User: The target is an AlpA family phage regulatory protein from Pseudomonadota: MEKELRRASKVLISKKQLLEMIPLCEHTIYNFEKQGKFPQRIALSSRKVVWDLAEVEAWIDACKHSSPAPRPGMGA

The starting binder is a 124-residue nanobody: QVQLVESGGGLVQAGGSLRLSCAASERSYNIVSMGWFRQAPGKEREFVAAIKIYSGGTDYADSVKGRFTISRDNNKNTISLQMNSLKPEDTAVYYCAARESYAPSRRAEDYDHWGQGTQVTVSS

Predicted complex (target, then binder):
Amino acid sequence: MEKELRRASKVLISKKQLLEMIPLCEHTIYNFEKQGKFPQRIALSSRKVVWDLAEVEAWIDACKHSSPAPRPGMGA
Amino acid sequence: QVQLVESGGGLVQAGGSLRLSCAASERSYNIVSMGWFRQAPGKEREFVAAIKIYSGGTDYADSVKGRFTISRDNNKNTISLQMNSLKPEDTAVYYCAARESYAPSRRAEDYDHWGQGTQVTVSS
Repeated sequence: MEKELRRASKVLISKKQLLEMIPLCEHTIYNFEKQGKFPQRIALSSRKVVWDLAEVEAWIDACKHSSPAPRPGMGA
Repeated sequence: QVQLVESGGGLVQAGGSLRLSCAASERSYNIVSMGWFRQAPGKEREFVAAIKIYSGGTDYADSVKGRFTISRDNNKNTISLQMNSLKPEDTAVYYCAARESYAPSRRAEDYDHWGQGTQVTVSS
């Protein structure tokens, strides 16, 4: 069993990991981020971006406690 | 409506220390950062420090770096500002503020919730 030291450290996640956690397309996440409605990406290099896991988890928790989304069955 | 309540202000001698606290009246999942501004008589409200509630990332105005430390408690509804090596220039009303946008800002107009302020007076 791994020690709890890993849980005490800051964890950064990749774009692939982010998209596995949140079933939204990259375009939607990018737009939310630009509006300040999603955690800001962190540039590790010119081609590598990551996110802070604690912020992403808190964003998910906020979604769980927000008002219900509009019903998806619009029928249209 | 979220209300912010500051405490810990007072009178202190130069070189002394003071700790401010700010508590949010209720949990709000939309608040993602909190911070402190201050306003001296005849001056505009200026940024002091901010902390990202969930990551713990901090931002400090140059005038307070190394002397002030912003922190958060475990439930994330309360922040504190430890003010060390206080100078007469630090005399001001200190305001707690909260921000619902993840985009960082030092501009007072970008903060969504404000406390009533607490007076800090640093004497020679």

Where do they meet?

Model: In binder CDR1, Tyr29 rests against the target's helical Asp61, Ala62 and His65, hydrogen-bonding to the last. In CDR2, Tyr54 lies on target Glu55 and Ala58, and Ser55 on target Asp52 and Glu55. In CDR3, Tyr102 covers target Trp59 and the loop from Gly36 to Pro39, with a backbone-to-backbone hydrogen bond to Gly36.

Numbering runs sequentially along each chain, without an antibody scheme. All structures and binding effects here are computed from models, not measured. Each variant puts replacements into the template, meaning the best binder so far.

User: Would Lys52 to Ser with Tyr54 to Phe be expected to raise or lower binding?

Model: Lower it sharply, most likely. In the template, Lys52 grazes target Glu55 and Tyr54 leans on the same helix. The variant sheds a charge and a ring hydroxyl, but has no reliable modelled position to show which matters.

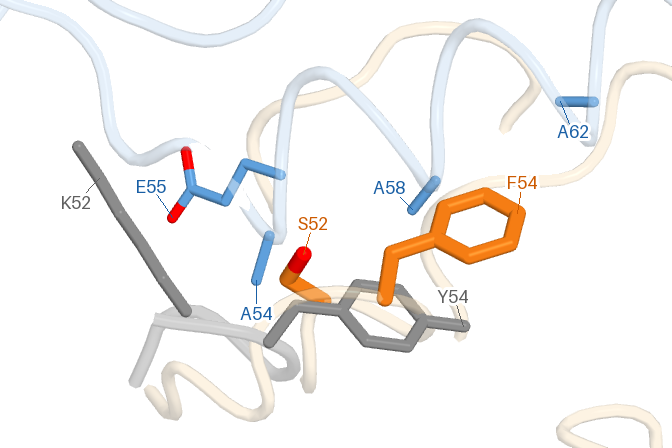
Lys52 to Ser and Tyr54 to Phe near target Glu55 and Ala58, with old side chains gray, new ones orange and target residues blue. Here and below, any dashes link polar atoms that lie close in one sampled model; a bond that most other predictions lack is treated as absent in the text.

User: Would Ser101 to Arg with Tyr102 to Phe count as affinity-maturing?

Model: No, predicted affinity erodes. Arg101 hydrogen-bonds to the backbone of target Gln35, which serine only brushes, and binder Ser55 gains a bond to target Glu55. Phe102 keeps the backbone bond and most of the packing. These contacts do not explain the decline.

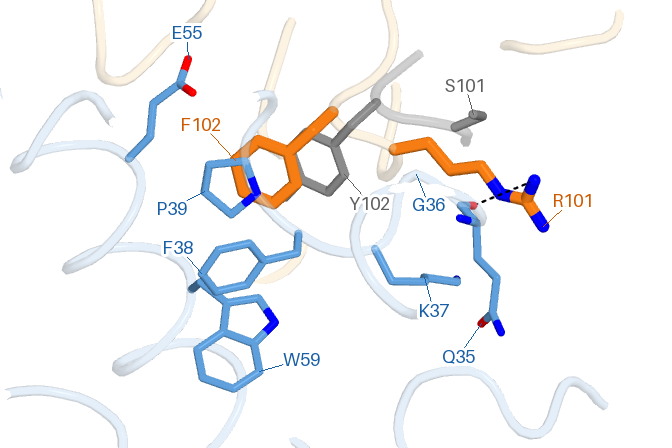
Ser101 to Arg and Tyr102 to Phe beside target Gln35 through Pro39.

User: Does the variant with Lys52 to Tyr and Ser55 to Lys hold on more tightly?

Model: Seemingly not; its predicted grip loosens greatly, and it cannot be placed with confidence. Ser55 fits against target Asp52 and Glu55. Lysine would complement their charge, so crowding is a possible cause, though either larger side chain could be responsible.

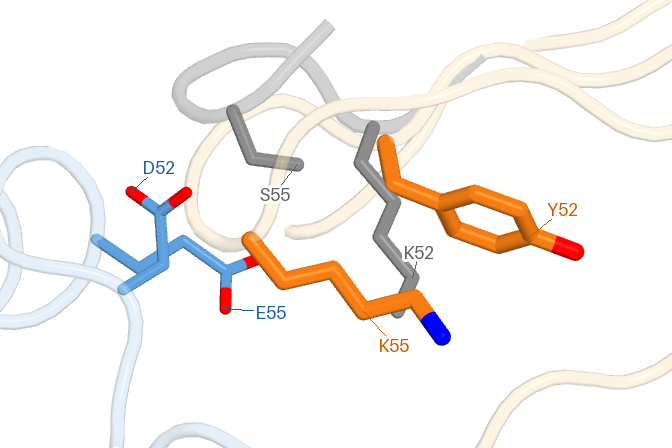
Lys52 to Tyr and Ser55 to Lys, laid onto the template's pose near target Asp52 and Glu55.

User: Should Asn30 to His with Lys52 to Arg raise or lower binding?

Model: Raise it, the predictions say, and this variant becomes the template. Asn30 has no lasting contact, whereas His30 hydrogen-bonds to target Ser66. Arg52 turns lysine's glancing touch on target Glu55 into a salt bridge, and binder Ser55 also bonds to that glutamate. Arginine's broad, charged tip suits a carboxylate, but the two replacements' contributions cannot be separated.

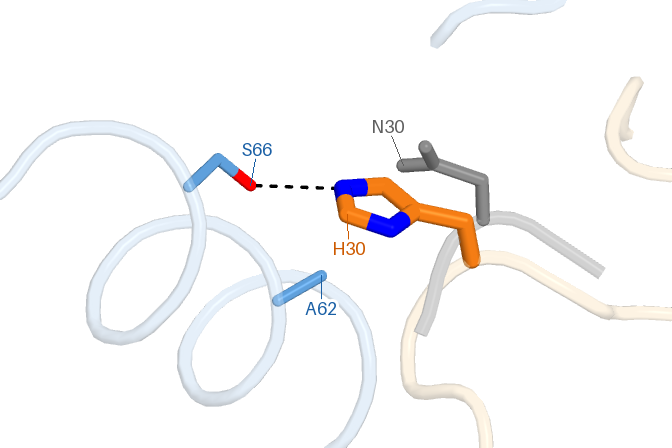
Asn30 to His beside target Ala62 and Ser66.

User: Would Tyr29 to Leu with Tyr102 to Arg mature affinity?

Model: No, computed affinity falls steeply. The variant gives up the rings lying on target His65 and on the patch around target Phe38, Pro39 and Trp59, and no dependable complex emerges. A flexible, charged arginine is plausibly a poor match for that largely nonpolar patch.

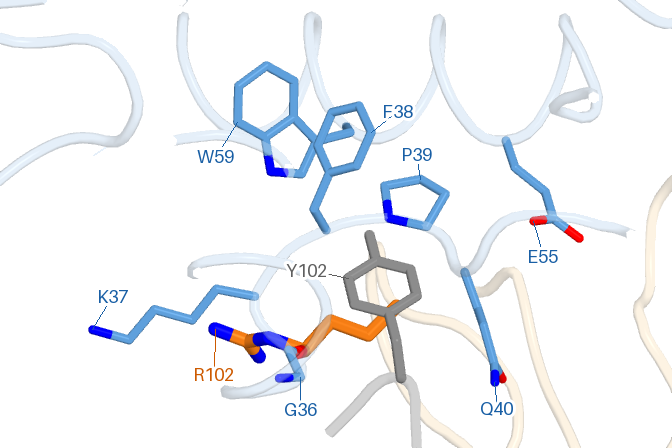
Tyr102 to Arg near target Phe38, Pro39 and Trp59.

User: Is the hold tighter with Tyr54 to Ser and Pro104 to Ile?

Model: Seemingly not; the modelled hold is far looser. In the template, Tyr54 covers target Ala54, Glu55 and Ala58, while Pro104 meets target Gln40. The variant's placement is uncertain. Serine probably cannot cover that helix face, and losing proline may also relax CDR3.

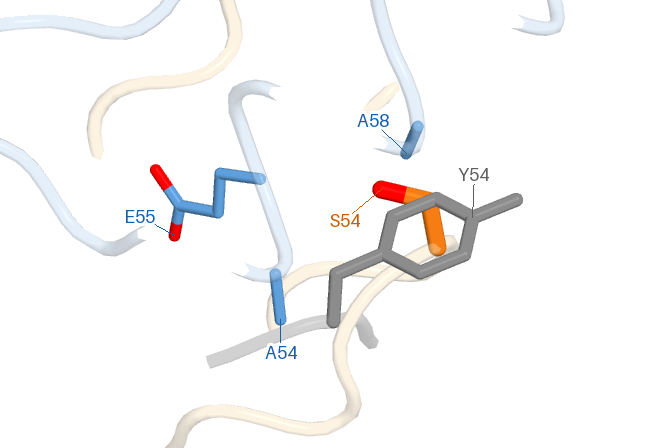
Tyr54 to Ser against target Ala54, Glu55 and Ala58.

User: Which way would Tyr29 to Trp with Arg52 to Ala move binding?

Model: Far down, by prediction, with no trustworthy pose. Alanine cannot form Arg52's salt bridge to target Glu55, and tryptophan may fit poorly where Tyr29 meets target Ala62 and His65. Either could account for the loss.

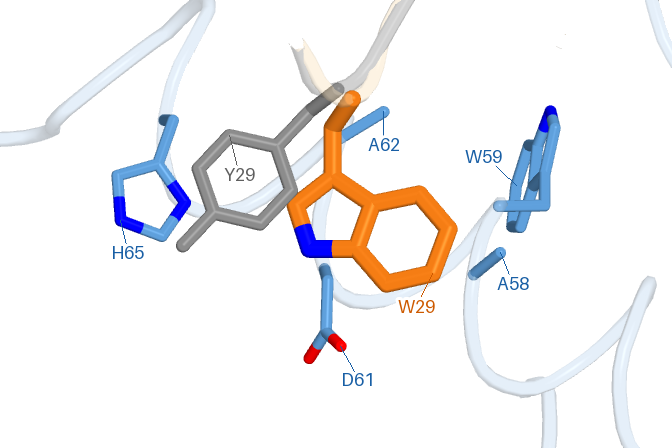
Tyr29 to Trp, overlaid on the template's pose near target Asp61, Ala62 and His65.

User: Are Tyr29 to Pro and Ser55 to Pro an affinity-maturing pair?

Model: No, expected affinity erodes badly, and the binding arrangement is unresolved. The template's Ser55 bonds to target Lys10 through its backbone and also to target Glu55. Proline lacks the hydroxyl and restricts the backbone, so it may distort CDR2, while at binder position 29 it removes the aromatic surface facing the helix.

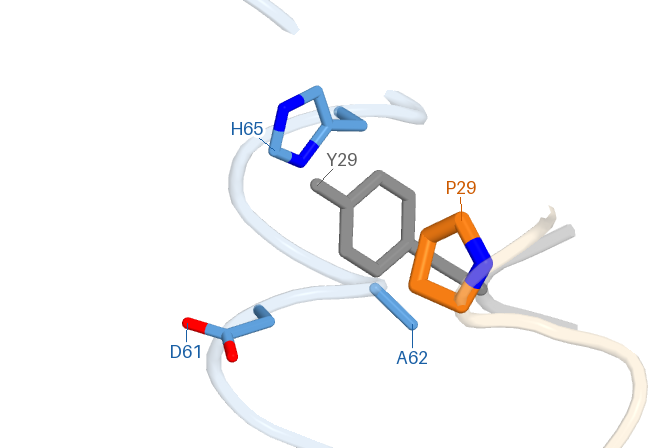
Tyr29 to Pro, superimposed on the template's pose by target Asp61, Ala62 and His65.

User: Does the variant with Tyr29 to Ser and His30 to Ser grip more tightly?

Model: Seemingly not; its computed grip loosens. Ser29 reaches only target Ala62, where tyrosine also spans Asp61 and His65, and Ser30 loses the bond to target Ser66. Both serines appear too short to maintain CDR1's coverage.

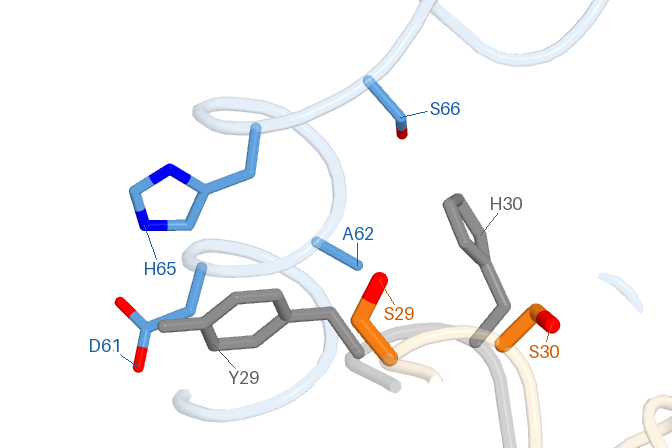
Tyr29 to Ser and His30 to Ser beside target Asp61, Ala62, His65 and Ser66.

User: Relative to the template, would Tyr29 to Leu with Tyr102 to Phe raise or lower binding?

Model: Neither; predicted binding is about unchanged, so the template stays. Leu29 loses target Asp61 but retains Ala62 and His65. Phe102 keeps the backbone bond and still covers target Phe38, Pro39 and Trp59. Since leucine is tolerated here, the earlier collapse with Leu29 and Arg102 points mainly to the arginine.

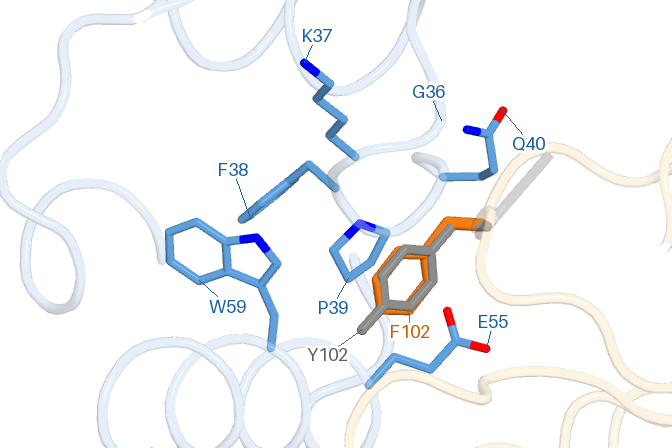
Tyr102 to Phe against target Gly36, Phe38, Pro39 and Trp59.

User: Would His30 to Arg with Gly56 to Leu be considered affinity-maturing?

Model: No, modelled affinity stays roughly flat, and neither replacement is kept. Arg30 loses histidine's bond to target Ser66 and finds no steady partner. Leu56 settles against target Ala8, where glycine merely skims target Lys10. The gain and loss may cancel.

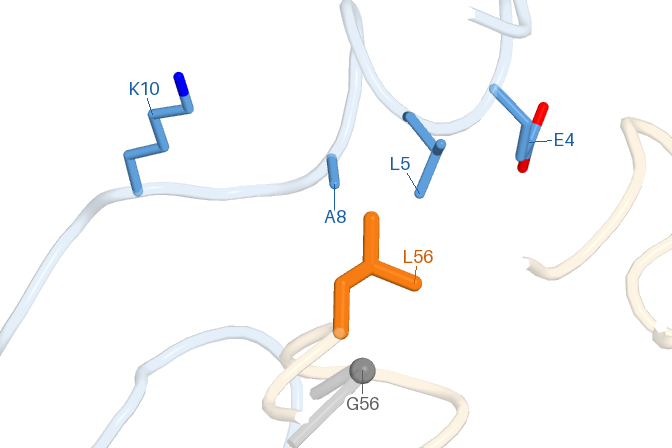
Gly56 to Leu near target Ala8 and Lys10.

User: Do Tyr54 to Arg and Tyr102 to Asn tighten the hold?

Model: Seemingly not; the predicted hold weakens drastically, with no convincing fit. Polar side chains replace the rings covering target Ala54 and Ala58 and the patch around target Phe38, probably leaving both nonpolar surfaces poorly matched.

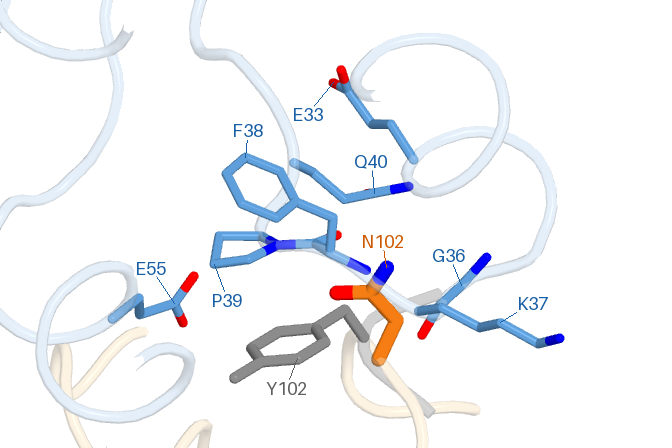
Tyr102 to Asn, laid onto the template's pose along target Gly36 through Gln40.

User: Would binding be expected to rise or fall with Tyr102 to Phe and Ala103 to Leu?

Model: Rise, most likely, and this variant becomes the template. Phe102 preserves tyrosine's contacts, including the bond to target Gly36, which needs only backbone atoms. Leu103 rests on that glycine, which alanine hardly reaches. Glycine leaves the backbone exposed, so a larger nonpolar neighbour may help by covering it, though leucine is not tested alone.

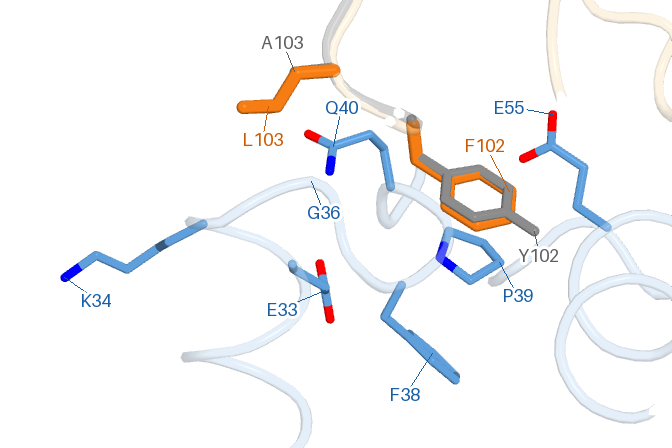
Tyr102 to Phe and Ala103 to Leu around target Gly36, Phe38 and Pro39.

User: Does Ser101 to Lys with Leu103 to Arg mature affinity?

Model: No, predicted affinity erodes severely. Lys101 and Arg103 hydrogen-bond to the backbones of target Gln35 and Lys34, respectively. Although Lys101 now lies against target Gly36, binder positions 102 and 103 stop packing there, and binder Ser55 loses target Asp52. The new bonds apparently fail to repay the disturbed fit, and positive charge may be unwelcome near target Lys34 and Lys37.

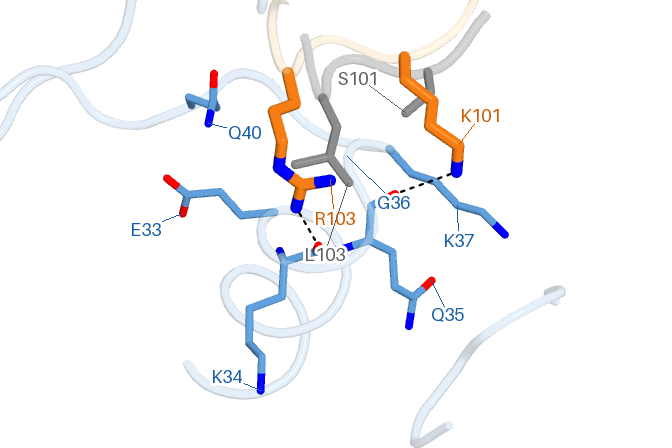
Ser101 to Lys and Leu103 to Arg beside target Lys34 through Lys37.

User: Does the variant with Tyr54 to Lys and Phe102 to Lys hold on more firmly?

Model: Seemingly not; its modelled grip is far weaker, and no clear pose forms. Although both rings border the acidic target Glu55, lysine's charge apparently cannot make up for their broad packing on the target's helix and loop.

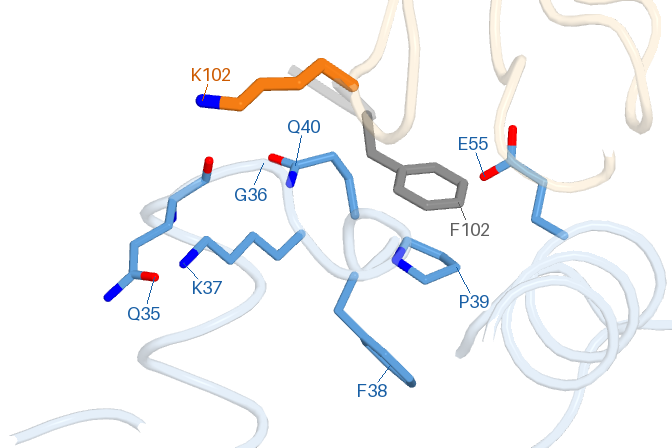
Phe102 to Lys, overlaid on the template's pose near target Phe38, Pro39 and Glu55.

User: Would Gly57 to Asn with Phe102 to Tyr raise or lower binding?

Model: Neither, by prediction, and the template stands. Asn57 adds a hydrogen bond to target Lys10 where glycine has no stable contact, while Tyr102 keeps phenylalanine's contacts except target Glu55. The new bond may do little more than replace bonds to water.

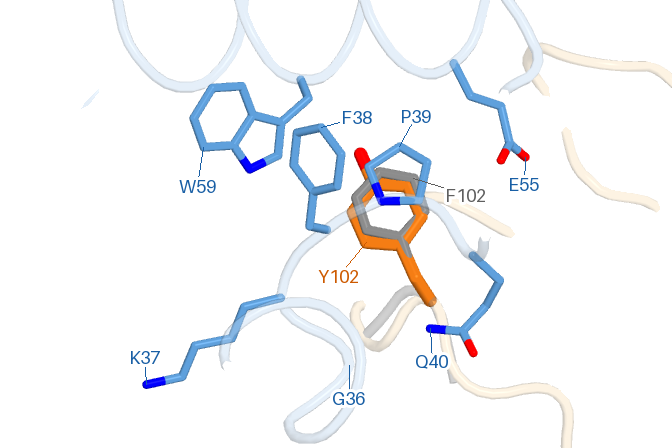
Phe102 to Tyr beside target Phe38, Pro39, Glu55 and Trp59.

User: Would Phe102 to Tyr with Leu103 to Arg mature affinity?

Model: No, computed affinity erodes. Tyr102 retains the ring's contacts, and Arg103 still meets target Gly36 while bonding to the backbone of target Lys34. The contacts do not explain the loss, but both Arg103 variants decline, consistent with repulsion from the target's nearby lysines.

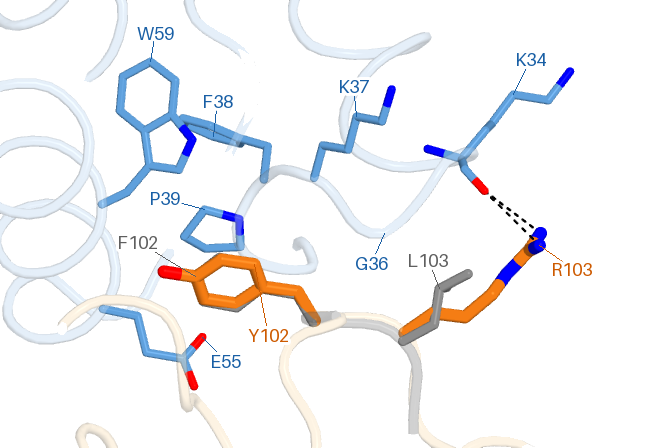
Phe102 to Tyr and Leu103 to Arg near target Lys34, Gly36 and Lys37.

User: Is the grip tighter with Tyr29 to Leu and Leu103 to Ser?

Model: Seemingly not; the predicted grip loosens. Leu29 gives up target Asp61, and Ser103 only grazes the region around target Gly36, though binder Pro104 gains contact with target Gln40. Leu29 is tolerated alongside Phe102 earlier, making the loss of Leu103 the likelier cause.

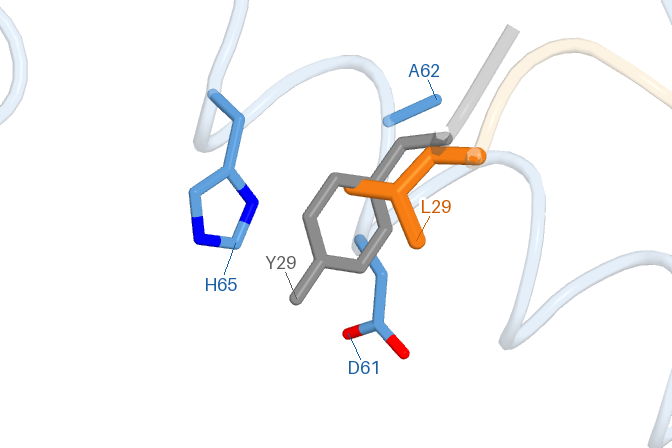
Tyr29 to Leu against target Asp61, Ala62 and His65.

User: Should Tyr29 to Lys with His30 to Ser raise or lower binding?

Model: Lower it, by prediction. Lys29 scarcely reaches target Ala62 and His65, and Ser30 loses the contact that His30 makes with Ala62 in this template. Thinner coverage of the helix probably explains the decline.

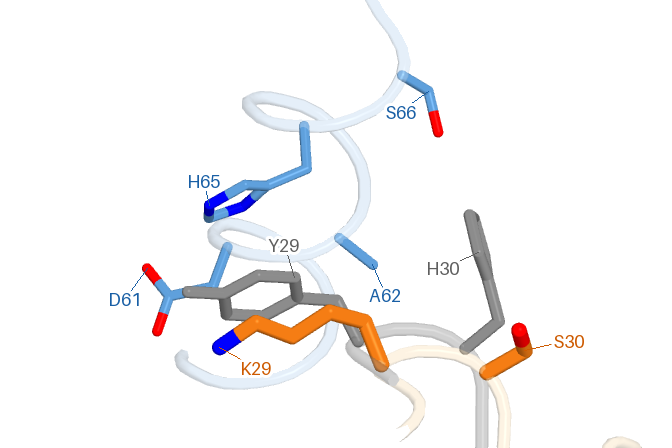
Tyr29 to Lys and His30 to Ser near target Ala62, His65 and Ser66.

User: Which design comes out best?

Model: The one carrying Asn30 to His, Lys52 to Arg, Tyr102 to Phe and Ala103 to Leu, with a confidently modelled interface and far better predicted binding than the start: QVQLVESGGGLVQAGGSLRLSCAASERSYHIVSMGWFRQAPGKEREFVAAIRIYSGGTDYADSVKGRFTISRDNNKNTISLQMNSLKPEDTAVYYCAARESFLPSRRAEDYDHWGQGTQVTVSS

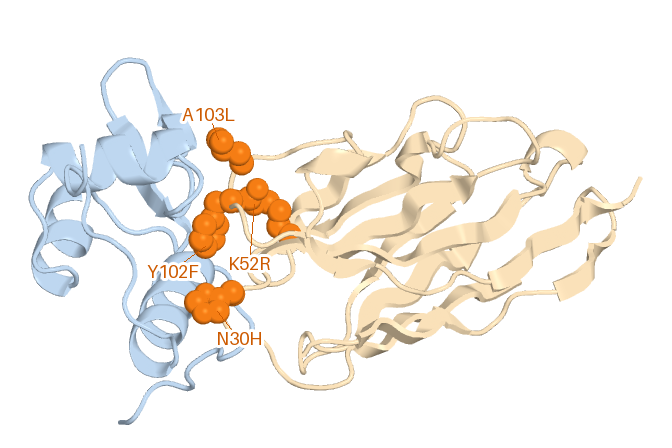
The final complex, with the target pale blue, the binder pale orange and side chains that differ from the start as orange spheres.

User: What does this target want from a binder?

Model: The predictions favor an aromatic ring at binder position 102 over target Phe38, Pro39 and Trp59, with its backbone bonded to target Gly36 and a nonpolar Leu103 alongside. In CDR2, they favor Arg52 paired with target Glu55, Tyr54 across the helix and a small Ser55. In CDR1, they favor tyrosine at 29, with leucine tolerated, and His30 beside it.

Because replacements come in pairs, individual preferences remain inferences. Still, the predictions argue against swapping the rings for small or charged side chains, putting prolines at binder positions 29 and 55, or adding positive charge at 101 and 103, even where it brings new hydrogen bonds.